# Nanobody designs against human afamin

A single arginine stands among the largely hydrophobic and aromatic side chains of this mostly helical site on an albumin domain of human afamin.

Target sequence: LPTQPRDIENFNSTQKFIEDNIEYITIIAFAQYVQEATFEEMEKLVKDMVEYKDRCMADKTLPECSKLPNNVLQEKICAMEGLPQKHNFSHCCSKVDAQRRLCFFYNKKSDVGFLPPFPTLDPEEKCQAYESNRESLLNHFLYEVARRNPFVFAPTLLTVAVHFEEVAKSCCEEQNKVNCLQTRAIPVT

Starting nanobody (VHH) sequence: EVQLVESGGGLVQPGRSLTLSCAASGFTVSSAFMGWYRQAPGKQRELVALIDEDATYYADSVKGRFTISRDNAKNSIYLQMNSLRPEDTALYYCAKKGGNALDYFGGAEIYWGQGTQVTVSS

Computed backbone of the complex, before any changes:
Amino acid sequence: LPTQPRDIENFNSTQKFIEDNIEYITIIAFAQYVQEATFEEMEKLVKDMVEYKDRCMADKTLPECSKLPNNVLQEKICAMEGLPQKHNFSHCCSKVDAQRRLCFFYNKKSDVGFLPPFPTLDPEEKCQAYESNRESLLNHFLYEVARRNPFVFAPTLLTVAVHFEEVAKSCCEEQNKVNCLQTRAIPVT
Amino acid sequence: EVQLVESGGGLVQPGRSLTLSCAASGFTVSSAFMGWYRQAPGKQRELVALIDEDATYYADSVKGRFTISRDNAKNSIYLQMNSLRPEDTALYYCAKKGGNALDYFGGAEIYWGQGTQVTVSS
């Protein structure tokens, strides 16, 4: 759905959305920027970004809180020991500001054939994962979708994740959960 | 309302030059993240060039031959295409990346023009 964003004026109106969803926005952005990063590498960055957001909510006068959140994200990605070399983006980390932002954007690969097939759980495993650790199931799903869709706008991916959760929630309570999950499956490819 | 109008396409011989123009309205190009993309028949749309503030990037296939630029007075961006080759034949699109904080986190809402055809053939 097209929108008419106002660059500077809309920034402040979206700040609360970023604060409320920092975990998911970080998962999407990292998975899109560093498509071959492991889930464990992503989890380290998410923890660091949540802590950054919490510090800034507690004290907005901290120097780190005057920076754009995306610049902070890219700084933290570049500071992860060994990561820029392992995933071949060191050349982006030697740049700053707009040059770094363009470098990370250009480094994304739209042909995702280098990635393994999208991992699927059979219906029994999906419902068991949902009941035992709902957040982990959703975070893995979002990570796998985002790394395969590096140019898709983050709110679109979040909508897909909400639907994925709704299907799991409703179908895993049904007597015929296998049929429910199979007929309501979200196309992820 | 964001509008992008491309012009300057046409039929040219290999080795010649063209300049594409993109006139923008509804926003100021000087503060926008913009680019040129192209789509050949039967292929996916691919990035050609980007401009963000003073930074520019080019696809390897066009680097050294194409130049993206901006004219703030005319609220327009341009693509100067030199040494054109038959494989440059495509529909060329001007694009504006969105302008809110979410657009900086990897993906962006994109506004497209209708495109201008460039055909390079003997």

All structures and outcomes here are computed rather than measured, and real binding may differ. Residues are numbered sequentially along each chain, not by an antibody scheme. Each design is made from, and compared with, the best so far, called the reference.

Design 1. The edits are D to I at position 52 in CDR2 and A to Y at 101 in CDR3. The starting nanobody has no reliable pose, so the old contacts are unknown. Prediction places the pair below the reference. This design cannot be placed reliably either, leaving no contacts to explain the result.

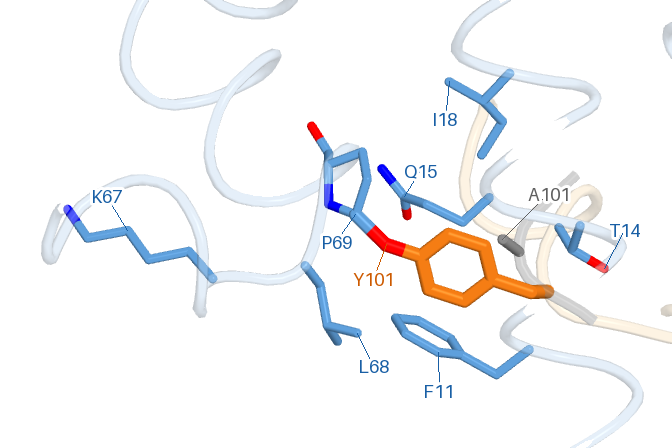
A to Y at 101, old side chain gray and new orange, with target residues including T14, I18 and P69 in blue. These views use one predicted model apiece and draw its polar contacts as dashes; the text follows the consensus of the predictions, so the two can differ.

Design 2. CDR2 takes Y to I at position 57, again with A to Y at 101, and neither old residue has known contacts. Given these edits, the design is expected to far surpass the reference, and both are kept. I57 lies against target L102 and Y106, and Y101 against target I8, T14 and I18. Two largely hydrophobic footholds probably settle the pose, though the tyrosine did not suffice in design 1.

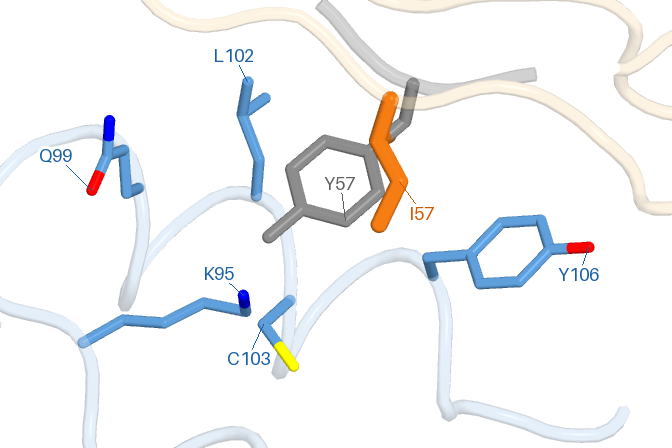
Y to I at 57, with target L102, C103 and Y106.

Design 3. The edits are E to D at position 53 in CDR2 and F to G at 105 in CDR3. E53 touches target A98 and forms a salt bridge with target R101, while binder F105 meets target I18 and I25. The predicted call is little change in binding, and the reference stays. Both new residues only graze the target, but the pose shifts, and new contacts with target N12, Q15 and C103 may compensate.

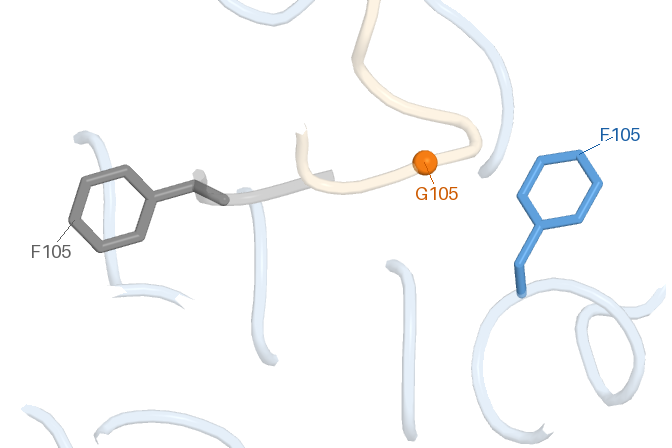
F to G at binder position 105, with target F105 and the old binder overlaid on the new pose.

Design 4. CDR3 takes N to F at position 100, which has no stable contact, and D to N at 103, which brushes target N70. As a result, predicted affinity decreases slightly. F100 reaches target I8, E9 and T14, and N103 makes a backbone hydrogen bond to target N70. Binder Y101 loses target T14, so the new ring may partly displace an existing contact.

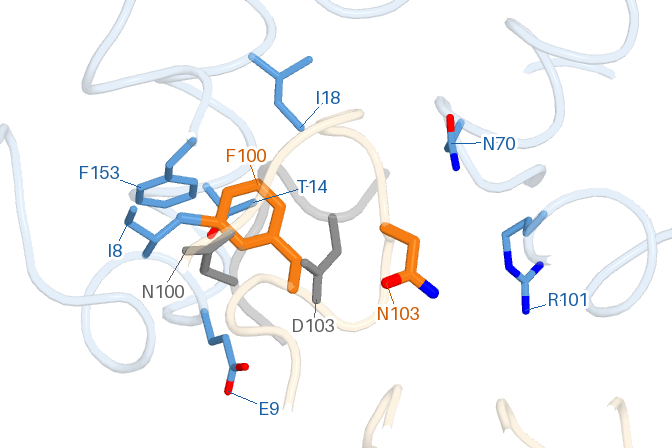
N to F at 100 and D to N at 103, with target I8, E9, T14 and N70.

Design 5. The edits are I to A at position 57, which rests on target L102 and Y106, and L to F at CDR3 position 102, which has no regular partner. When they enter the reference, modelled binding declines. A57 hardly reaches target L102, while F102 finds target F105. Alanine is probably too short to replace isoleucine's packing, although the second edit may share the cost.

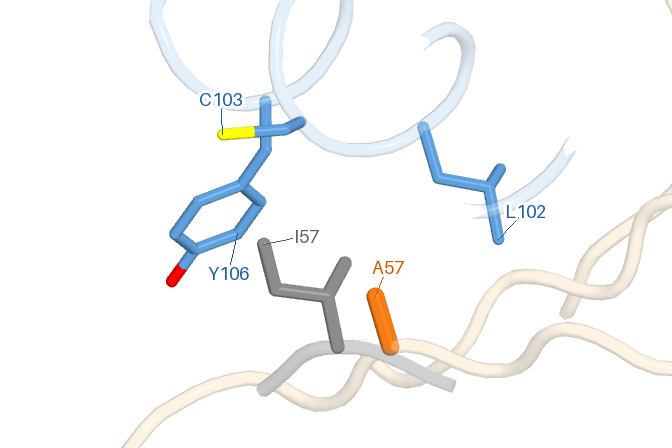
I to A at 57, with target L102, C103 and Y106.

Design 6. Y to W at CDR2 position 58, which grazes target Y106, accompanies L to F at the unengaged position 102. The calculation places this design below the reference. W58 still only grazes that tyrosine. F102 settles on target F11 and T14 as binder Y101 loses T14, suggesting that the neighbouring rings compete in this pose.

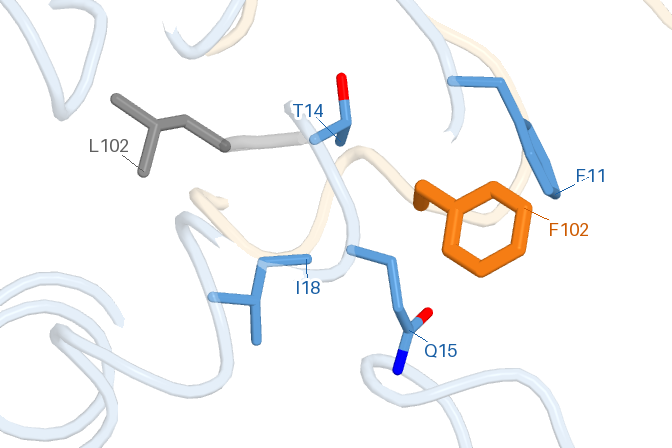
L to F at 102, with target F11 and T14 and the old binder overlaid on the new pose.

Design 7. The edits are F to I at position 33 in CDR1 and Y to W at 101. F33 sits on target L102 and F105, and Y101 on target I8, T14 and I18. Given both, the design is expected to fall far short of the reference. No reliable pose remains, perhaps because two aromatic supports are reshaped at once.

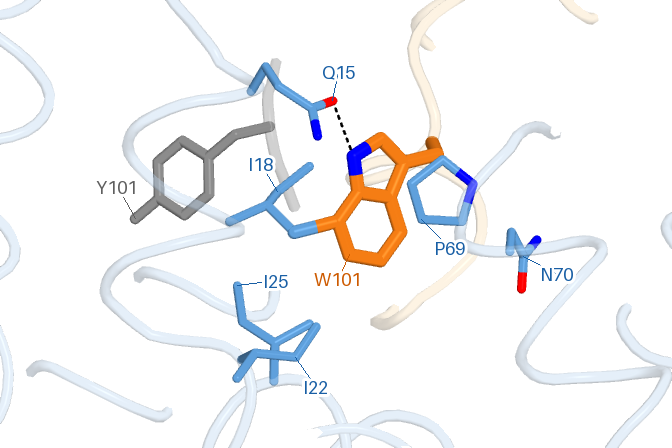
Y to W at 101, with target I18, I22 and P69 and the old binder overlaid on the new pose.

Design 8. The edits are D to L at position 52 and K to L at 97 in CDR3. D52 touches target A98 and L102 and pairs with the charge of target R101, while K97 skims target F105. The predicted call is enhanced binding, and this design becomes the reference. L52 covers the same target residues as the aspartate, and L97 rests against target F105. Nonpolar packing seems to suit this helix better than the two charges, even without that salt bridge.

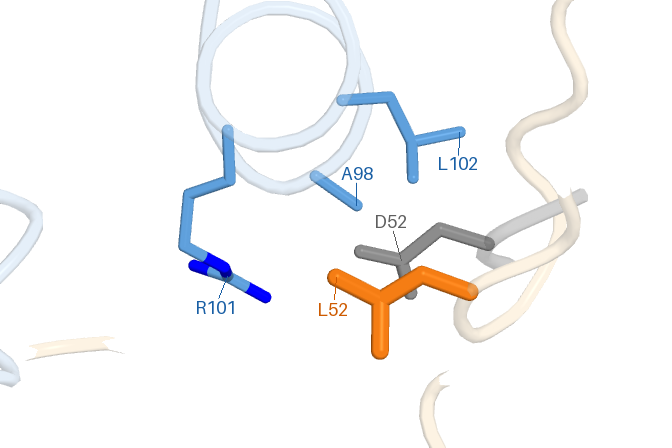
D to L at 52, with target A98, R101 and L102.

Design 9. CDR3 takes D to Y at position 103 and G to Y at 106. D103 now forms a salt bridge with target R101, and G106 a backbone hydrogen bond to target K108. With these edits, computed affinity decreases. Y103 meets target L68, and binder Y106 meets target Y33, F105 and K108, hydrogen bonding to the lysine. The added packing may not repay losing the salt bridge and the bond from binder T56 to target Q99.

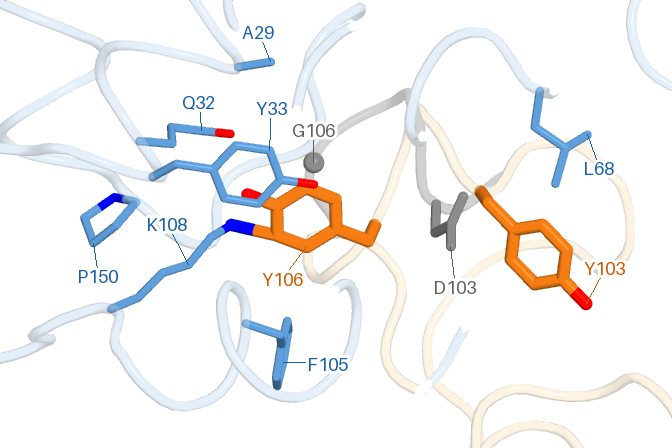
G to Y at 106 and D to Y at 103, with target Y33, L68 and K108 and the old binder overlaid on the new pose.

Design 10. CDR2 takes L to I at position 50, which contacts target L102 and F105, and T to Y at 56, whose backbone bonds to target Q99. When these are introduced, predicted binding holds steady, and neither is kept. I50 retains only target F105. Y56 preserves the hydrogen bond, presumably because a backbone bond asks little of the side chain.

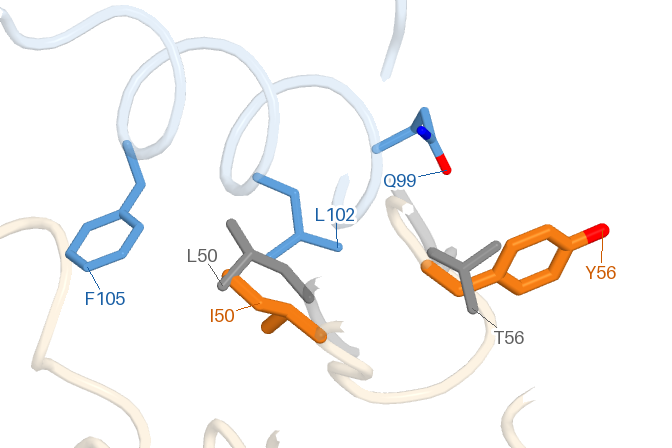
L to I at 50 and T to Y at 56, with target Q99, L102 and F105.

Design 11. The edits are N to W at position 100, which brushes target R101, and F to M at 105. Binder F105 now occupies a patch of target T14, F17, I18, I25, F153, A154 and P155, bonding backbone to backbone with A154. Prediction places the design probably below the reference. W100 adds target F11, L68 and P69, while M105 keeps the backbone bond but loses target T14 and I25. Binder Y101 also loses target F11, so the tryptophan may merely redistribute contacts.

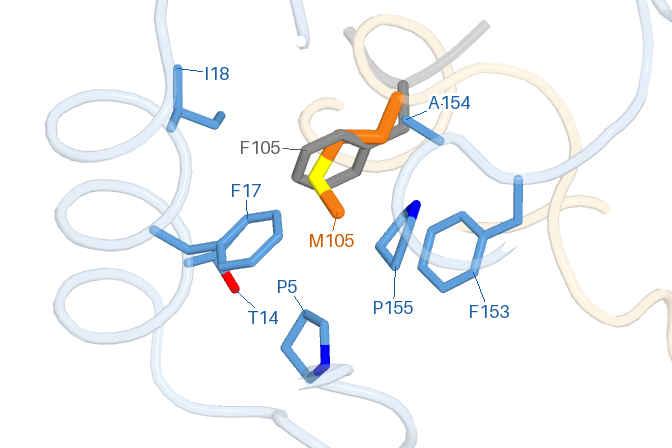
F to M at 105, with target F17, I18, F153 and P155.

Design 12. The edits are E to G at position 53, still paired with target R101, and Y to D at 104 in CDR3. Y104 fills a pocket of target I18, I25, M49, P69, N70 and L73 and hydrogen bonds to target T26. Given these edits, the design is expected to roughly equal the reference, which stays. G53 loses contact, and D104 makes a backbone hydrogen bond to target S13. The pose shifts, and binder N100 reaches target Y33 and K108, but the contacts do not fully explain the tolerance.

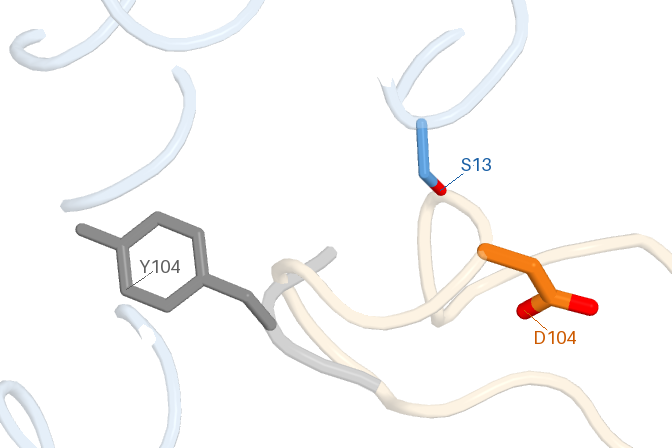
Y to D at 104, with target S13 and the old binder overlaid on the new pose.

Design 13. The edits are Y to A at position 101, now on target F11 and T14, and L to P at 102, now on target I8. The predicted call is that binding probably weakens. A101 keeps only target T14, which P102 scarcely reaches. Lost hydrophobic surface is a plausible cause, and proline may also constrain the loop.

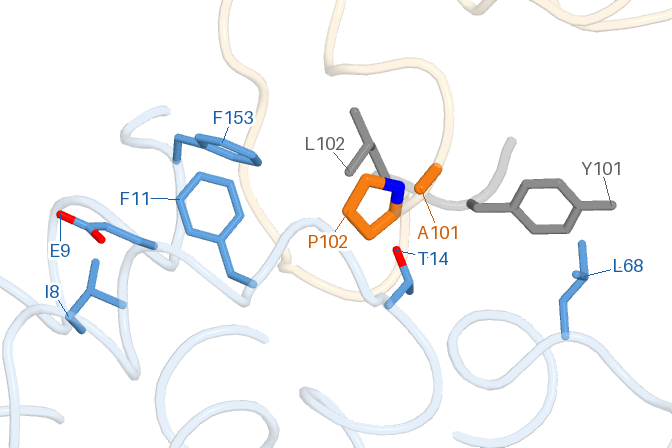
Y to A at 101 and L to P at 102, with target I8, F11 and T14.

Design 14. L to Q at position 52, which covers target A98, R101 and L102, accompanies F to W at 105, in the patch around target F17 and F153. As a result, expected affinity holds, and the reference is unchanged. Q52 hydrogen bonds to target R101 and still touches target L102. W105 stays on the patch without the backbone bond. Each seems to trade one interaction for another.

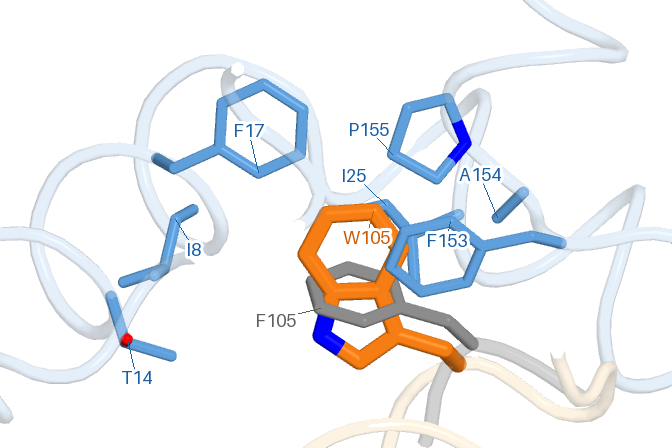
F to W at 105, with target I8, F17, F153 and P155.

Design 15. The edits are L to F at position 102, on target I8, and F to L at 105, in the patch around target F153. When the swap is made, modelled binding holds steady, and it is not kept. F102 lies along target R101. L105 contacts target I8, I25, F153 and A154 and retains the backbone bond, suggesting that this patch accepts an aliphatic side chain too.

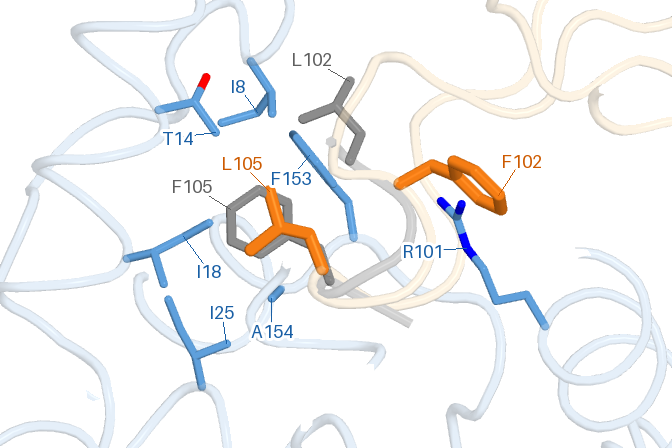
F to L at 105 and L to F at 102, with target I8, I25, R101 and F153.

Design 16. The edits are L to F at position 52, on target A98, R101 and L102, and L to Y at 102, on target I8. The calculation places the pair below the reference. Binder F52 and E53 both lack contact with target A98, and Y102 turns to target F105. The rings may fit these surfaces less closely than the leucines.

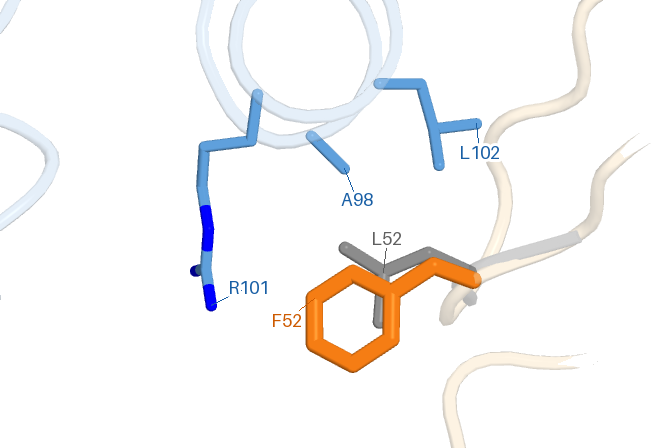
L to F at 52, with target A98, R101 and L102.

Design 17. I to F at position 57, on target L102 and Y106, accompanies Y to K at 101, on target F11 and T14. Given these edits, the design is expected to fall far short of the reference. F57 adds target C103, but nearby CDR2 residues lose contacts with target A98, R101 and L102, and K101 moves to target D7. Extra bulk may unseat CDR2 while the charged lysine gives up a hydrophobic foothold.

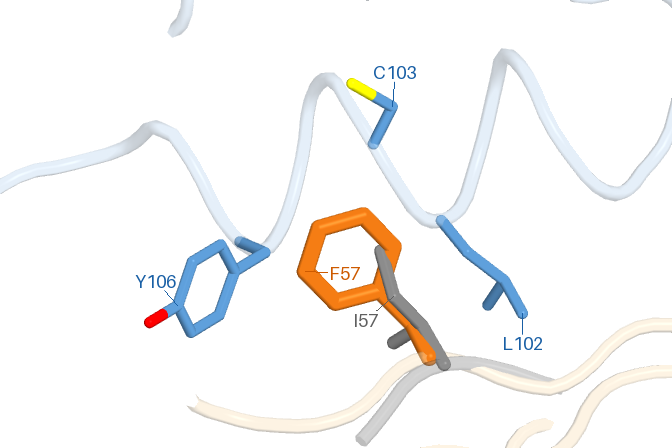
I to F at 57, with target L102, C103 and Y106.

Design 18. The edits are Y to D at position 58, which grazes target Y106, and F to Y at 105, in the patch around target F17 and F153. The predicted call is enhanced binding, and both edits enter the reference. D58 makes no lasting contact. The pose shifts, and Y105 takes the pocket formerly held by binder Y104, touching target I22, I25, M49, P69, N70 and L73 and hydrogen bonding to target T26. A hydroxyl-tipped ring probably suits this greasy pocket with its polar spot, though neither edit is tested alone.

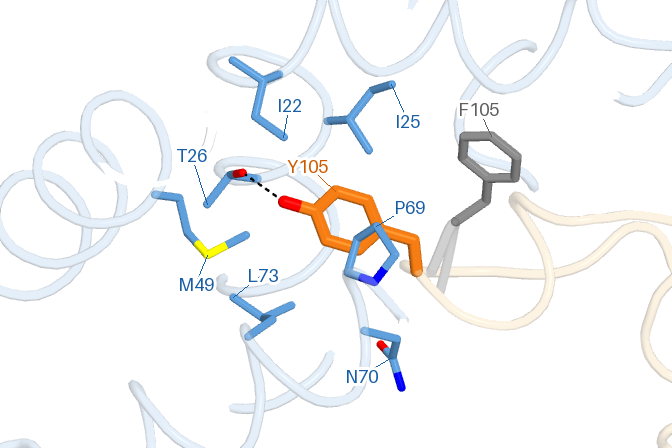
F to Y at 105, with target I22, I25, T26, M49 and L73.

Design 19. CDR3 takes Y to V at position 105, in the pocket at target T26, and A to W at 108, which skims target F151 and F153. As a result, predicted affinity holds, and the reference stays. In a shifted pose, V105 only brushes target R101, while W108 spreads over target P2, P5, I8, F17, F153 and P155. One aromatic anchor appears to replace another.

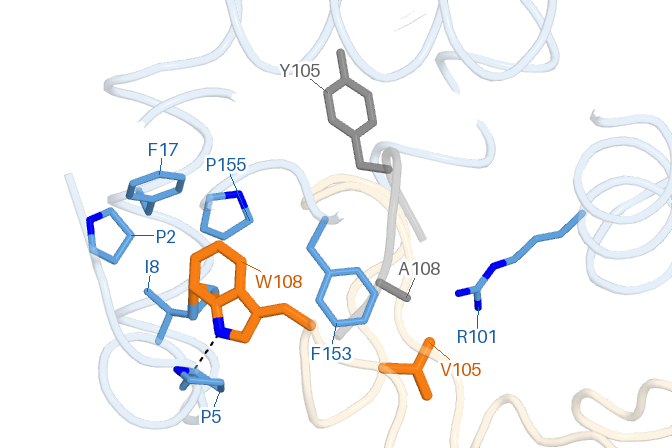
Y to V at 105 and A to W at 108, with target P5, F17, R101 and F153 and the old binder overlaid on the new pose.

Design 18 is the best overall, predicted to bind far better than the start, with moderate confidence in its interface. It carries D to L at 52, Y to I at 57, Y to D at 58, K to L at 97, A to Y at 101 and F to Y at 105.

Final sequence: EVQLVESGGGLVQPGRSLTLSCAASGFTVSSAFMGWYRQAPGKQRELVALILEDATIDADSVKGRFTISRDNAKNSIYLQMNSLRPEDTALYYCAKLGGNYLDYYGGAEIYWGQGTQVTVSS

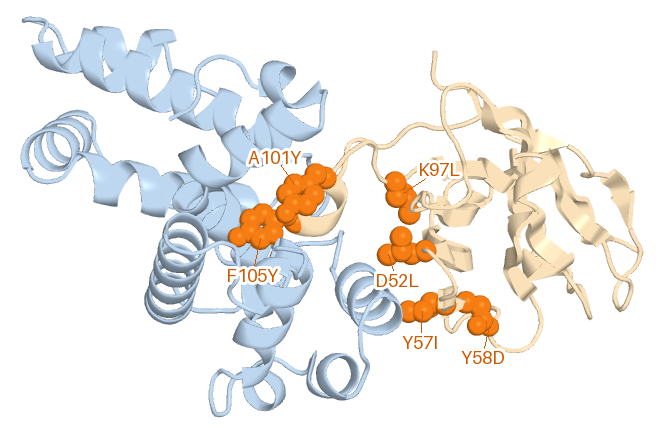
The final complex, with the target pale blue, the binder pale orange and side chains that differ from the start as orange spheres.

The predictions favor a binder that covers two hydrophobic regions, although paired edits leave individual contributions uncertain. The target helix from A98 to Y106 takes an aromatic at binder position 33 and medium aliphatic side chains at 50, 52, 57 and 97. A salt bridge from CDR2 to target R101 appears dispensable.

In the second region, the predictions favor tyrosine at binder position 101 against target I18 and P69, leucine at 102 on the patch around target F17 and F153, and tyrosine at 105 bonding to target T26. CDR3 can rearrange, so other anchors sometimes serve equally well. Designs fare worse in prediction when they shrink or enlarge binder I57 or replace binder Y101, and aromatic rings at 100, 102 or 103 come with no predicted gain, even where they add contacts.